# Fitting a Nanobody Loop to a Greasy, Charged Helix Surface

Some binding sites ask for one kind of chemistry. This one asks for two at once. The target offers a helix that carries greasy side chains beside charged ones, and next to it a short stretch where exposed backbone leads into another helix. A binder must cover the greasy parts with matching side chains, give the charged and polar groups suitable partners, and keep its own backbone close enough to hydrogen-bond.

The target is an anti-sigma factor antagonist from Amycolatopsis, or possibly one domain of it. Proteins of this class help control transcription by binding the anti-sigma factors that hold sigma factors in check. The binder is a nanobody, a single antibody domain of 125 residues. Everything below is computed, not measured: a structure prediction model supplies the poses, and its score for the interface, not a laboratory assay, decides how each replacement fares.

Target sequence: MSQPPGSLKLETTWPQDGLAVVVVGGDLDMLTAPRLRGVLDELLARSPKAIVVDLTSVEFLGSAGLAALMRAHEQAGDVRLRIVAPAREVHRAFTVTGLDEVLALYPTREAALTAV

Starting nanobody sequence: QVQLQESGGGLVQAGGSLRLSCAASGHTSRLYLMGWFRQAPGKEREFVGAIKLKDGSTSYADSVKDRFTISRDNAKNTVYLEMNNLKPEDTAVYYCAATIGPLGLVEVEELYLYWGQGTQVTVSS

Co-folded model of the target and the binder:
């Protein structure tokens, strides 16, 4: 156990106009997923061309984290939501739930950024 | 946006039957799964059962298996919960829920994006 429940790190950057990157670290669970949802809601309200959610540093991805991403996808409209899920355990959370058929997953940040 | 509306709740004697309905409206074409949860007074909400809208396959909680049946009417975007041989412990508020995309974990309520307001079922002894 690397840290207490509720530990989450979020950083938003704009490497290009209209392209937001949210770097997520730590645990995405019932206690922390609301912060990610809030950041995504704020970004969606700005109507960017794309939002990249980089899960490279996520240690745990629970159902609440998946729900936050599903809701962002549902609300995205023309905004392209792209998920970087390189770690085997994190990627498996999407495949076990079948959400890899709904969400756009990328193995690296570079792949997600160049798909624009 | 999807709206769910339950109906059909009420008072019924133990051993009796009741049929609940859940009508979905709005942007329903993306719905994959609809299910039923229930919450008894003072208890956590629990999974009852679910149906995949595309192929009609169903899953049930062990406590209601063989007594409850979920079905669908594709033309009306409606699912039903037929409850037979009701027991006092089935007394609860029953919620309809729905979500998009295939789920391998149909019993996990956090993955359901849309919820109805609930309908009360009371089973008297």
């Amino acid at each position: 156990m690397s840290q207490p429940p509720g530990s989450l790190k979020l950083e938003t950057t704009w490497p290009q106009d209209g392209l937001a990157v949210v770097v997520v670290g730590g645990d995405l669970d019932m206690l922390t997923a609301p912060r990610l949802r809030g950041v995504l809601d704020e970004l969606l309200a700005r109507s960017p061309k794309a939002i990249v959610v980089d899960l490279t540093s996520v240690e745990f991805l629970g159902s609440a984290g998946l729900a936050a991403l599903m809701r962002a996808h549902e609300q995205a409209g023309d905004v392209r939501l792209r998920i970087v899920a390189p770690a085997r355990e994190v990627h498996r959370a999407f495949t076990v739930t079948g959400l890899d058929e709904v969400l756009a997953l990328y193995p690296t940040r570079e792949a997600a950024l160049t798909a624009v | 946006q999807v709206q769910l509306q339950e109906s059909g709740g009420g008072l019924v004697q133990a051993g009796g039957s009741l049929r609940l309905s859940c009508a979905a409206s709005g942007h329903t074409s993306r719905l994959y799964l609809m299910g039923w949860f229930r919450q008894a007074p003072g208890k956590e909400r629990e999974f009852v059962g679910a149906i995949k809208l595309k192929d009609g396959s169903t899953s049930y909680a062990d406590s209601v298996k063989d007594r409850f049946t979920i079905s669908r009417d594709n033309a009306k975007n409606t699912v039903y919960l037929e409850m037979n041989n009701l027991k006092p412990e089935d007394t609860a508020v029953y919620y309809c829920a729905a979500t998009i995309g295939p789920l391998g974990l149909v019993e996990v309520e956090e993955l359901y994006l849309y919820w109805g307001q609930g309908t009360q079922v009371t089973v008297s002894s």

Residues are numbered sequentially along each chain, not by an antibody scheme.

In the starting pose, the third binding loop (CDR3) does most of the work. The binder's Leu113 lies against the target's Met70 and Arg71, and its backbone hydrogen-bonds to Arg71. Binder residues Glu110 and Leu111 rest on Ser63, Pro102 covers Gly98 and Glu101, and the backbone of Gly104 pairs with that of Thr97. Tyr114 hydrogen-bonds to Glu74, which also forms a salt bridge with Arg30 in the first loop (CDR1).

## Step 1: Ile100Val, Val108Ser and Leu111Met

Three CDR3 residues change together. Ile100 makes only slight contact with the target's Met70, His73, Glu74 and Val102, and Val108 only grazes Ser63. Leu111 packs firmly against Ser63.

As far as binding the target goes, the triple replacement is predicted to be strongly detrimental, and the starting design remains the best design so far. The model no longer places the loop with confidence, so no new contacts can be read. All three replacements keep or reduce greasiness only modestly, apart from the polar serine, and the trial cannot say which one does the harm.

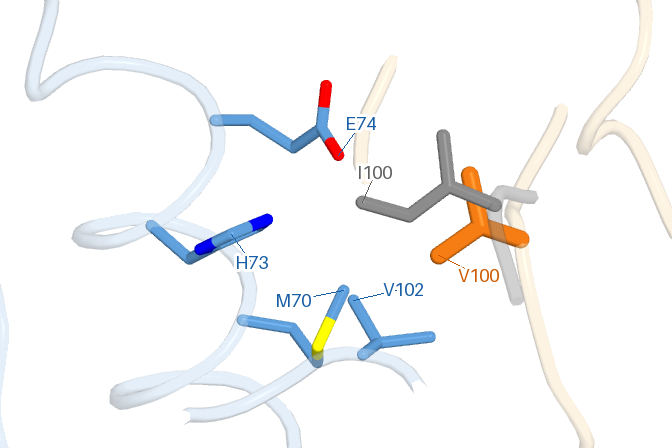
Ile100Val in close-up, with the old side chain gray, the new one orange, and the target's Met70, His73, Glu74 and Val102 blue. Here and below, any dashes link polar atoms that lie close in one sampled model; the text goes by what most predictions agree on, which may be fewer bonds.

## Step 2: Leu111Ile

Here Leu111, which packs on the target's Ser63, changes alone to its isomer isoleucine.

Under the Leu111Ile variant, interaction with the target is predicted to be heavily disfavoured. The best design so far is unchanged. Again the pose is too uncertain to show what Ile111 touches. Leucine and isoleucine are equally large and greasy, so the likely culprit is shape: isoleucine branches closer to the backbone.

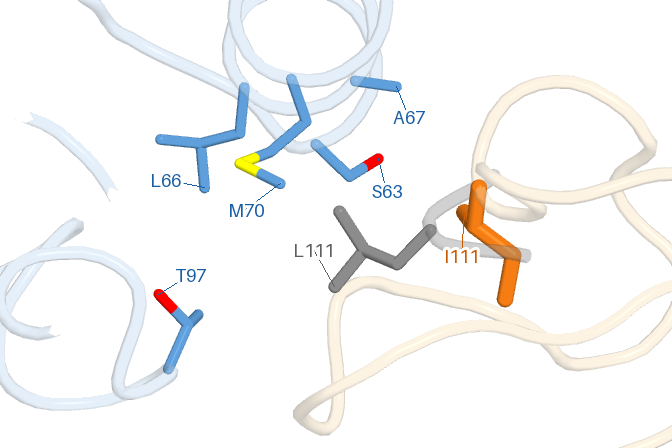
Leu111Ile in close-up, with the target's Ser63, Leu66, Ala67, Met70 and Thr97.

## Step 3: Leu33Ala

Leu33 sits in CDR1 and has no steady contact with the target. The replacement trims it to a much smaller side chain.

The predicted verdict for Leu33Ala is destabilizing for binding, by a plain margin, and leucine stays. Ala33 does not reach the target either, while the binder's Leu111 gains packing on Ala67. The contacts therefore do not explain the loss. Leu33 may support the loops from within the nanobody, but that is only an inference.

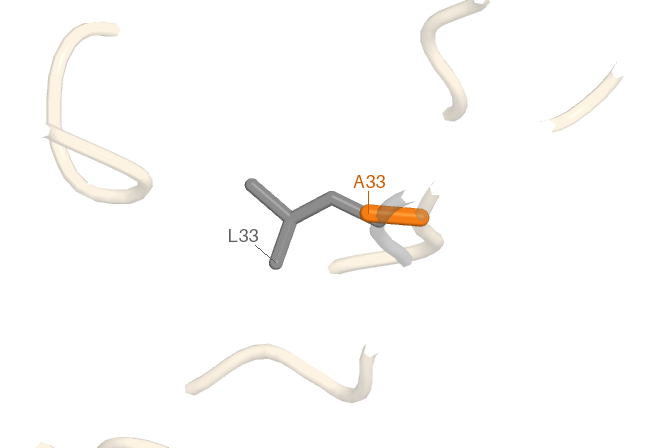
Leu33Ala in close-up, with no target residue close enough to be drawn.

## Step 4: Gly101Ala, Val108Asp and Glu109Pro

Three CDR3 residues change at once. Gly101 brushes the target's Val102, Val108 grazes Ser63, and Glu109 has no steady contact.

As far as binding the target goes, this combination is predicted to be beneficial, by a plain margin. All three replacements are carried forward in the new best design so far. Ala101 now packs on Leu99, and Asp108 hydrogen-bonds to Ser63, while Pro109 still touches nothing steadily. Nearby, Ile100 packs on Met70 and Pro102 on Val102, and the backbone bond to Thr97 passes from Gly104 to Leu103. A small greasy group near Leu99 and a polar one near Ser63 both make chemical sense, but the three effects are not separated.

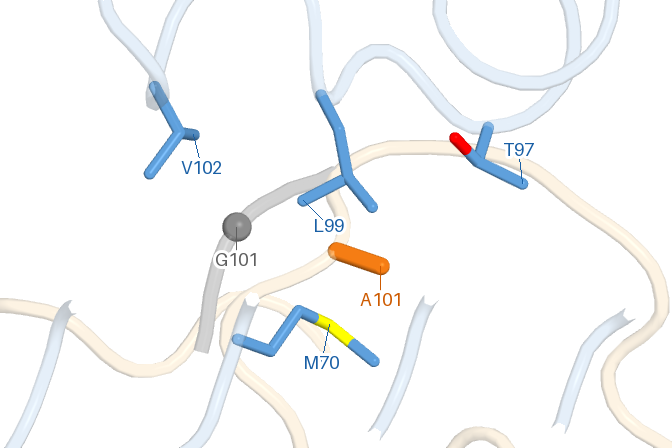
Gly101Ala in close-up, with the target's Met70, Thr97, Leu99 and Val102.

## Step 5: Ala101Met

The new Ala101, packed on the target's Leu99, is replaced by the longer and equally uncharged methionine.

Under the Ala101Met variant, interaction with the target is predicted to be heavily disfavoured, so alanine stays. No confident placement of the loop survives. Methionine is greasy enough for Leu99, which suggests that size is the problem and that there is little spare room here.

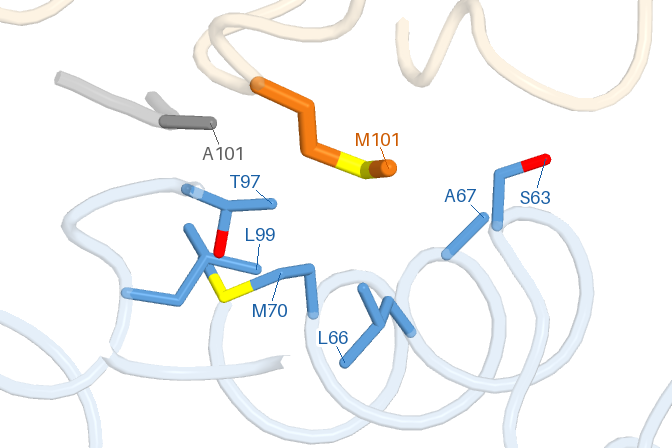
Ala101Met in close-up, with the target's Ser63, Leu66, Ala67, Met70, Thr97 and Leu99.

## Step 6: Asp108Gln

Asp108 hydrogen-bonds to the target's Ser63. Glutamine is also polar, but it is longer and carries no charge.

The predicted verdict for Asp108Gln is destabilizing for binding, by a plain margin, and aspartate stays. Gln108 keeps the hydrogen bond to Ser63. What disappears lies elsewhere in the loop: Pro102 loses its packing on Val102, and Leu103 its packing on Thr97 and Gly98. The longer side chain may shift the loop slightly, so that one bond is kept at the expense of other contacts.

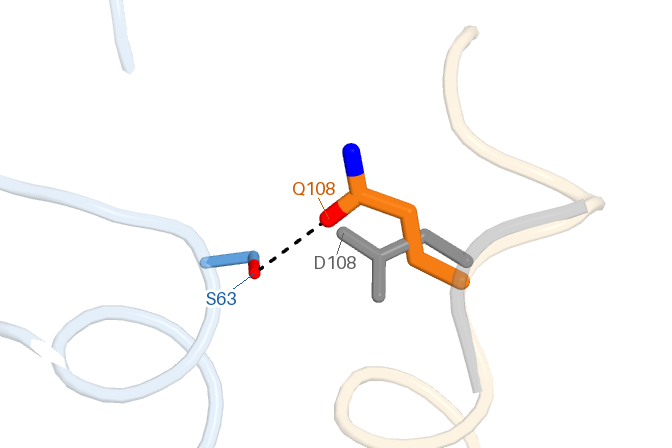
Asp108Gln in close-up, with the target's Ser63.

## Step 7: Tyr32Arg

Tyr32, in CDR1, has no steady contact with the target. The replacement exchanges an aromatic side chain for a positively charged one.

As far as binding the target goes, Tyr32Arg is predicted to be beneficial, by a plain margin, and it joins the best design so far. Yet Arg32 makes no steady contact either, and no other contact changes. The pose does not show where the gain comes from.

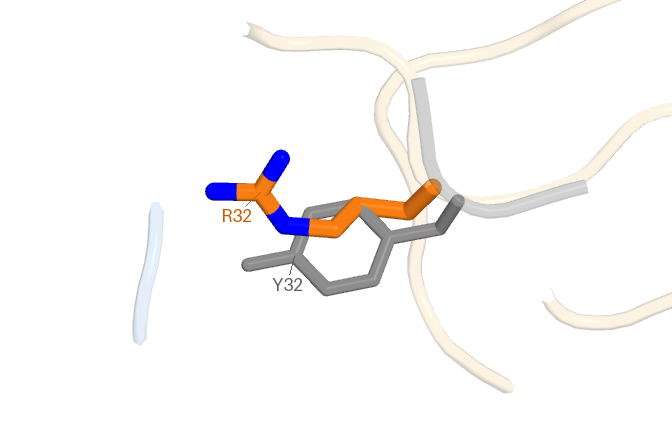
Tyr32Arg in close-up, with no target residue close enough to be drawn.

## Step 8: Thr99Ile, Leu111Met and Leu113Asp

Thr99 only skims the target's Met70. Leu111 now packs on Ser63 and Leu66. Leu113 packs on Met70 and Arg71, and its backbone hydrogen-bonds to Arg71.

Under this triple variant, interaction with the target is predicted to be heavily disfavoured, and the best design so far stands. The loop has no confident placement. Aspartate puts a charge where leucine had covered Met70, a plausible source of harm, though the trial does not isolate it.

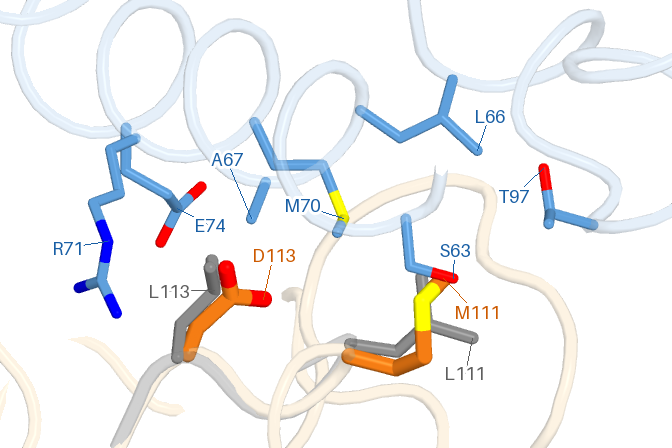
Leu111Met and Leu113Asp, laid onto the earlier design's pose, with the target's Ser63, Leu66, Ala67, Met70, Arg71, Glu74 and Thr97.

## Step 9: Pro102Gly

Pro102 packs on the target's Gly98 and Val102. Glycine removes the whole side chain.

The predicted verdict for Pro102Gly is neutral for binding, and proline is kept. Gly102 loses the packing but forms a backbone-to-backbone hydrogen bond with Thr97. The new bond may roughly repay the lost greasy contact.

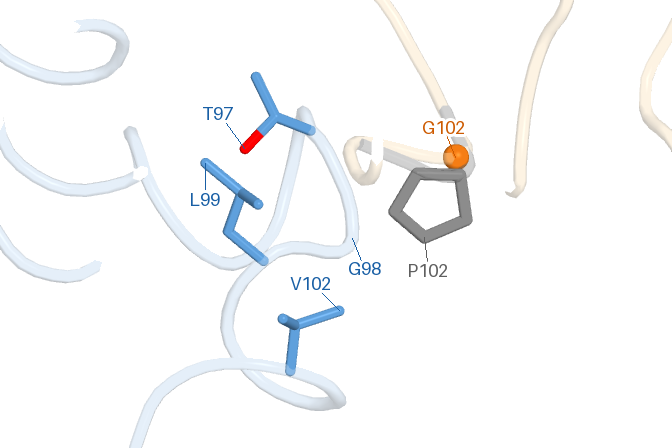
Pro102Gly in close-up, with the target's Thr97, Gly98, Leu99 and Val102.

## Step 10: Thr99Leu

Thr99, which only skims the target's Met70, changes alone to a larger, fully greasy residue.

As far as binding the target goes, Thr99Leu is predicted to be strongly detrimental, and threonine stays. The pose is lost, so the new contacts are unknown. Leucine might have been expected to suit Met70. Its extra bulk, or the loss of threonine's hydroxyl, probably disturbs the loop.

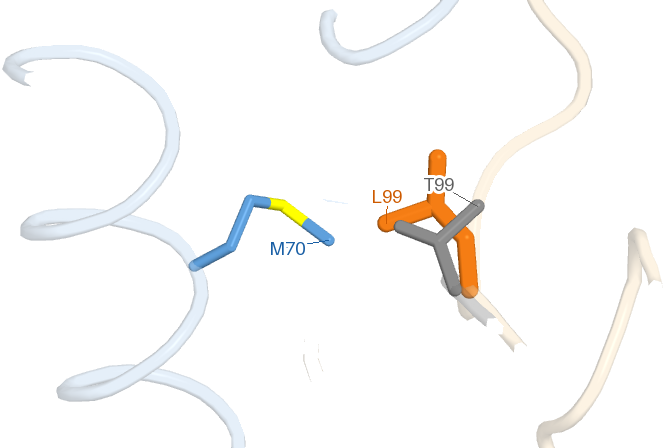
Thr99Leu in close-up, with the target's Met70.

## Step 11: Leu103Asp, Gly104Trp and Glu110Trp

Leu103 packs on the target's Thr97 and Gly98 and shares a backbone hydrogen bond with Thr97. The backbone of Gly104 bonds to that of Val96. Glu110 packs on Met30 and Ser63.

Under this triple variant, interaction with the target is predicted to be heavily disfavoured, and none of it is carried forward. Asp103 keeps the bond to Thr97 but loses Gly98. Trp104 merely grazes Val96, without the backbone bond. Trp110 trades Met30 for Ala64, Leu111 gains Met70, and Pro102 loses Val102. The bulk of tryptophan in place of glycine may push the backbones apart, but the three replacements cannot be judged separately.

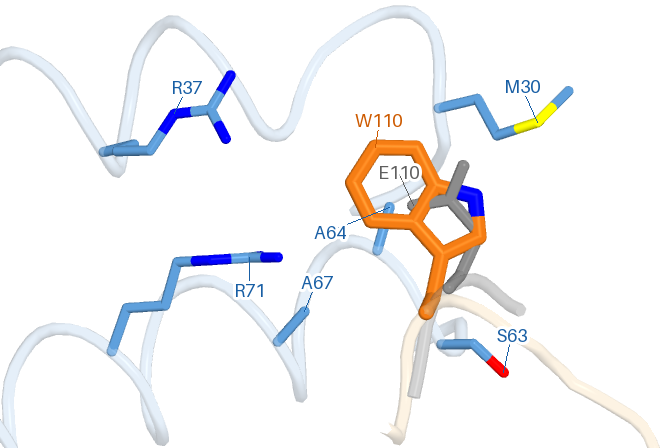
Glu110Trp in close-up, with the target's Met30, Arg37, Ser63, Ala64, Ala67 and Arg71.

## Step 12: Tyr114His

Tyr114 hydrogen-bonds to the target's Glu74. Histidine is smaller, but it is also aromatic and able to hydrogen-bond.

The predicted verdict for Tyr114His is neutral for binding, and tyrosine is kept. His114 preserves the bond to Glu74, and Leu113 gains packing on that residue. Against this, Arg30 loses its salt bridge with Glu74, and Leu111 its packing on Leu66. The shared ability to hydrogen-bond probably explains why the exchange is tolerated.

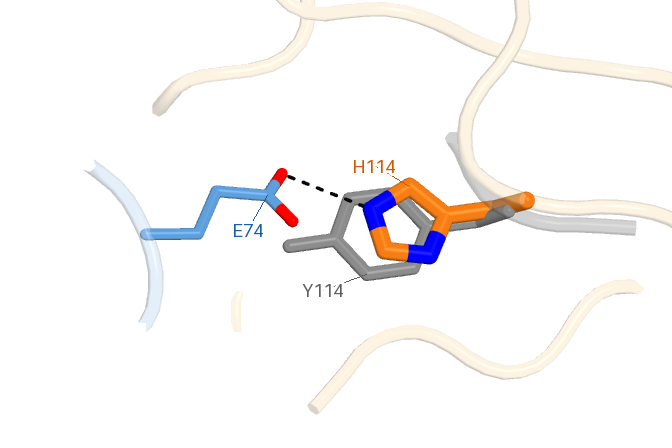
Tyr114His in close-up, with the target's Glu74.

## Step 13: Tyr112Arg

Tyr112 lightly touches the target's Arg71. The replacement puts a positive charge in its place.

As far as binding the target goes, Tyr112Arg is predicted to be strongly detrimental, and tyrosine stays. No confident pose remains to inspect. Repulsion between two positive charges, Arg112 and the target's Arg71, is a likely reason.

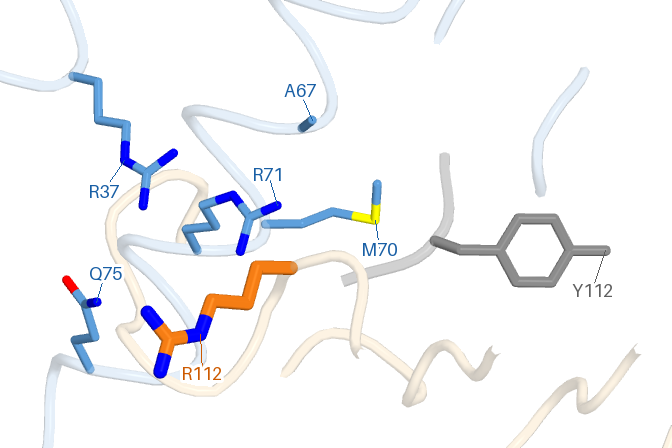
Tyr112Arg, laid onto the earlier design's pose, with the target's Arg37, Ala67, Met70, Arg71 and Gln75.

## Step 14: Leu103Tyr, Leu111Val and Leu113Gln

Three leucines change together. Leu103 packs on the target's Thr97 and Gly98 and bonds to Thr97 through its backbone. Leu111 packs on Ser63 and Leu66. Leu113 covers Met70 and Arg71, with a backbone bond to Arg71.

Under this triple variant, interaction with the target is predicted to be heavily disfavoured, and all three leucines stay. The loop's placement becomes uncertain. The set adds bulk at one position, removes it at another and brings polarity to the third, so greasy packing probably suffers, though no single replacement can be blamed.

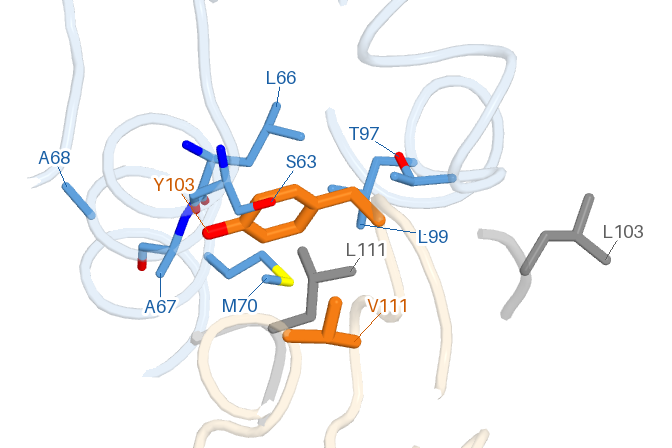
Leu103Tyr and Leu111Val, laid onto the earlier design's pose, with the target's Ser63, Leu66, Ala67, Ala68, Met70, Thr97 and Leu99.

## Step 15: Leu113Gly

Leu113, with its packing on the target's Met70 and Arg71 and its backbone bond to Arg71, changes alone to glycine.

The predicted verdict for Leu113Gly is strongly destabilizing for binding, and leucine is kept. Gly113 has no steady contact, so both the packing and the backbone bond are gone, and Pro102 also loses Val102. Without a side chain to cover Met70, this part of the loop probably has little to hold it in place.

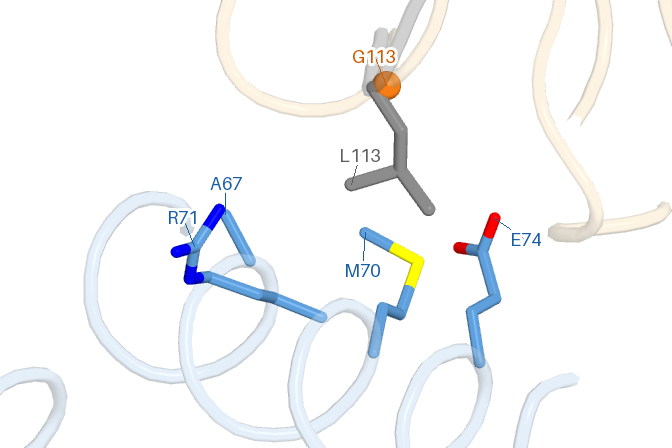
Leu113Gly in close-up, with the target's Ala67, Met70, Arg71 and Glu74.

## The resulting design

The overall best is the design reached at step 7. It differs from the start by Tyr32Arg, Gly101Ala, Val108Asp and Glu109Pro, and it is predicted to bind far better than the start, in a pose held with moderate confidence.

Final nanobody sequence: QVQLQESGGGLVQAGGSLRLSCAASGHTSRLRLMGWFRQAPGKEREFVGAIKLKDGSTSYADSVKDRFTISRDNAKNTVYLEMNNLKPEDTAVYYCAATIAPLGLVEDPELYLYWGQGTQVTVSS

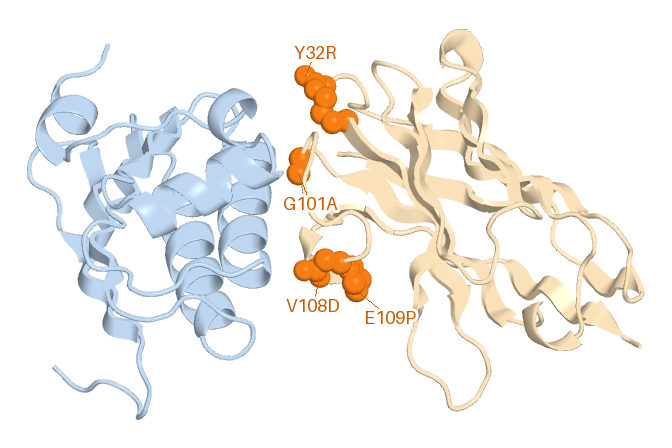
The whole final complex, with the target pale blue, the binder pale orange, and the side chains that differ from the start shown as orange spheres.

## What this target wants from a binder

The predictions favor a CDR3 that meets the target's greasy patches with closely fitted side chains. Leucine at 113, over Met70 and Arg71, and leucine at 111, over Ser63 and Leu66, have the clearest support, since single replacements by glycine and isoleucine respectively are both costly. Leucine at 103 and glycine at 104 also look worth keeping, but they were changed only in groups.

Size matters as much as greasiness. Position 101 favors alanine over methionine beside Leu99, and position 99 favors threonine over leucine. Position 102 is more forgiving, accepting proline or glycine.

Polar groups need the right place. Aspartate at 108 is preferred to glutamine near Ser63, although both hydrogen-bond. Tyrosine or histidine at 114 can serve Glu74, whereas arginine at 112, close to Arg71, is best avoided. In CDR1, arginine at 32 and leucine at 33 are favored for reasons the contacts do not reveal.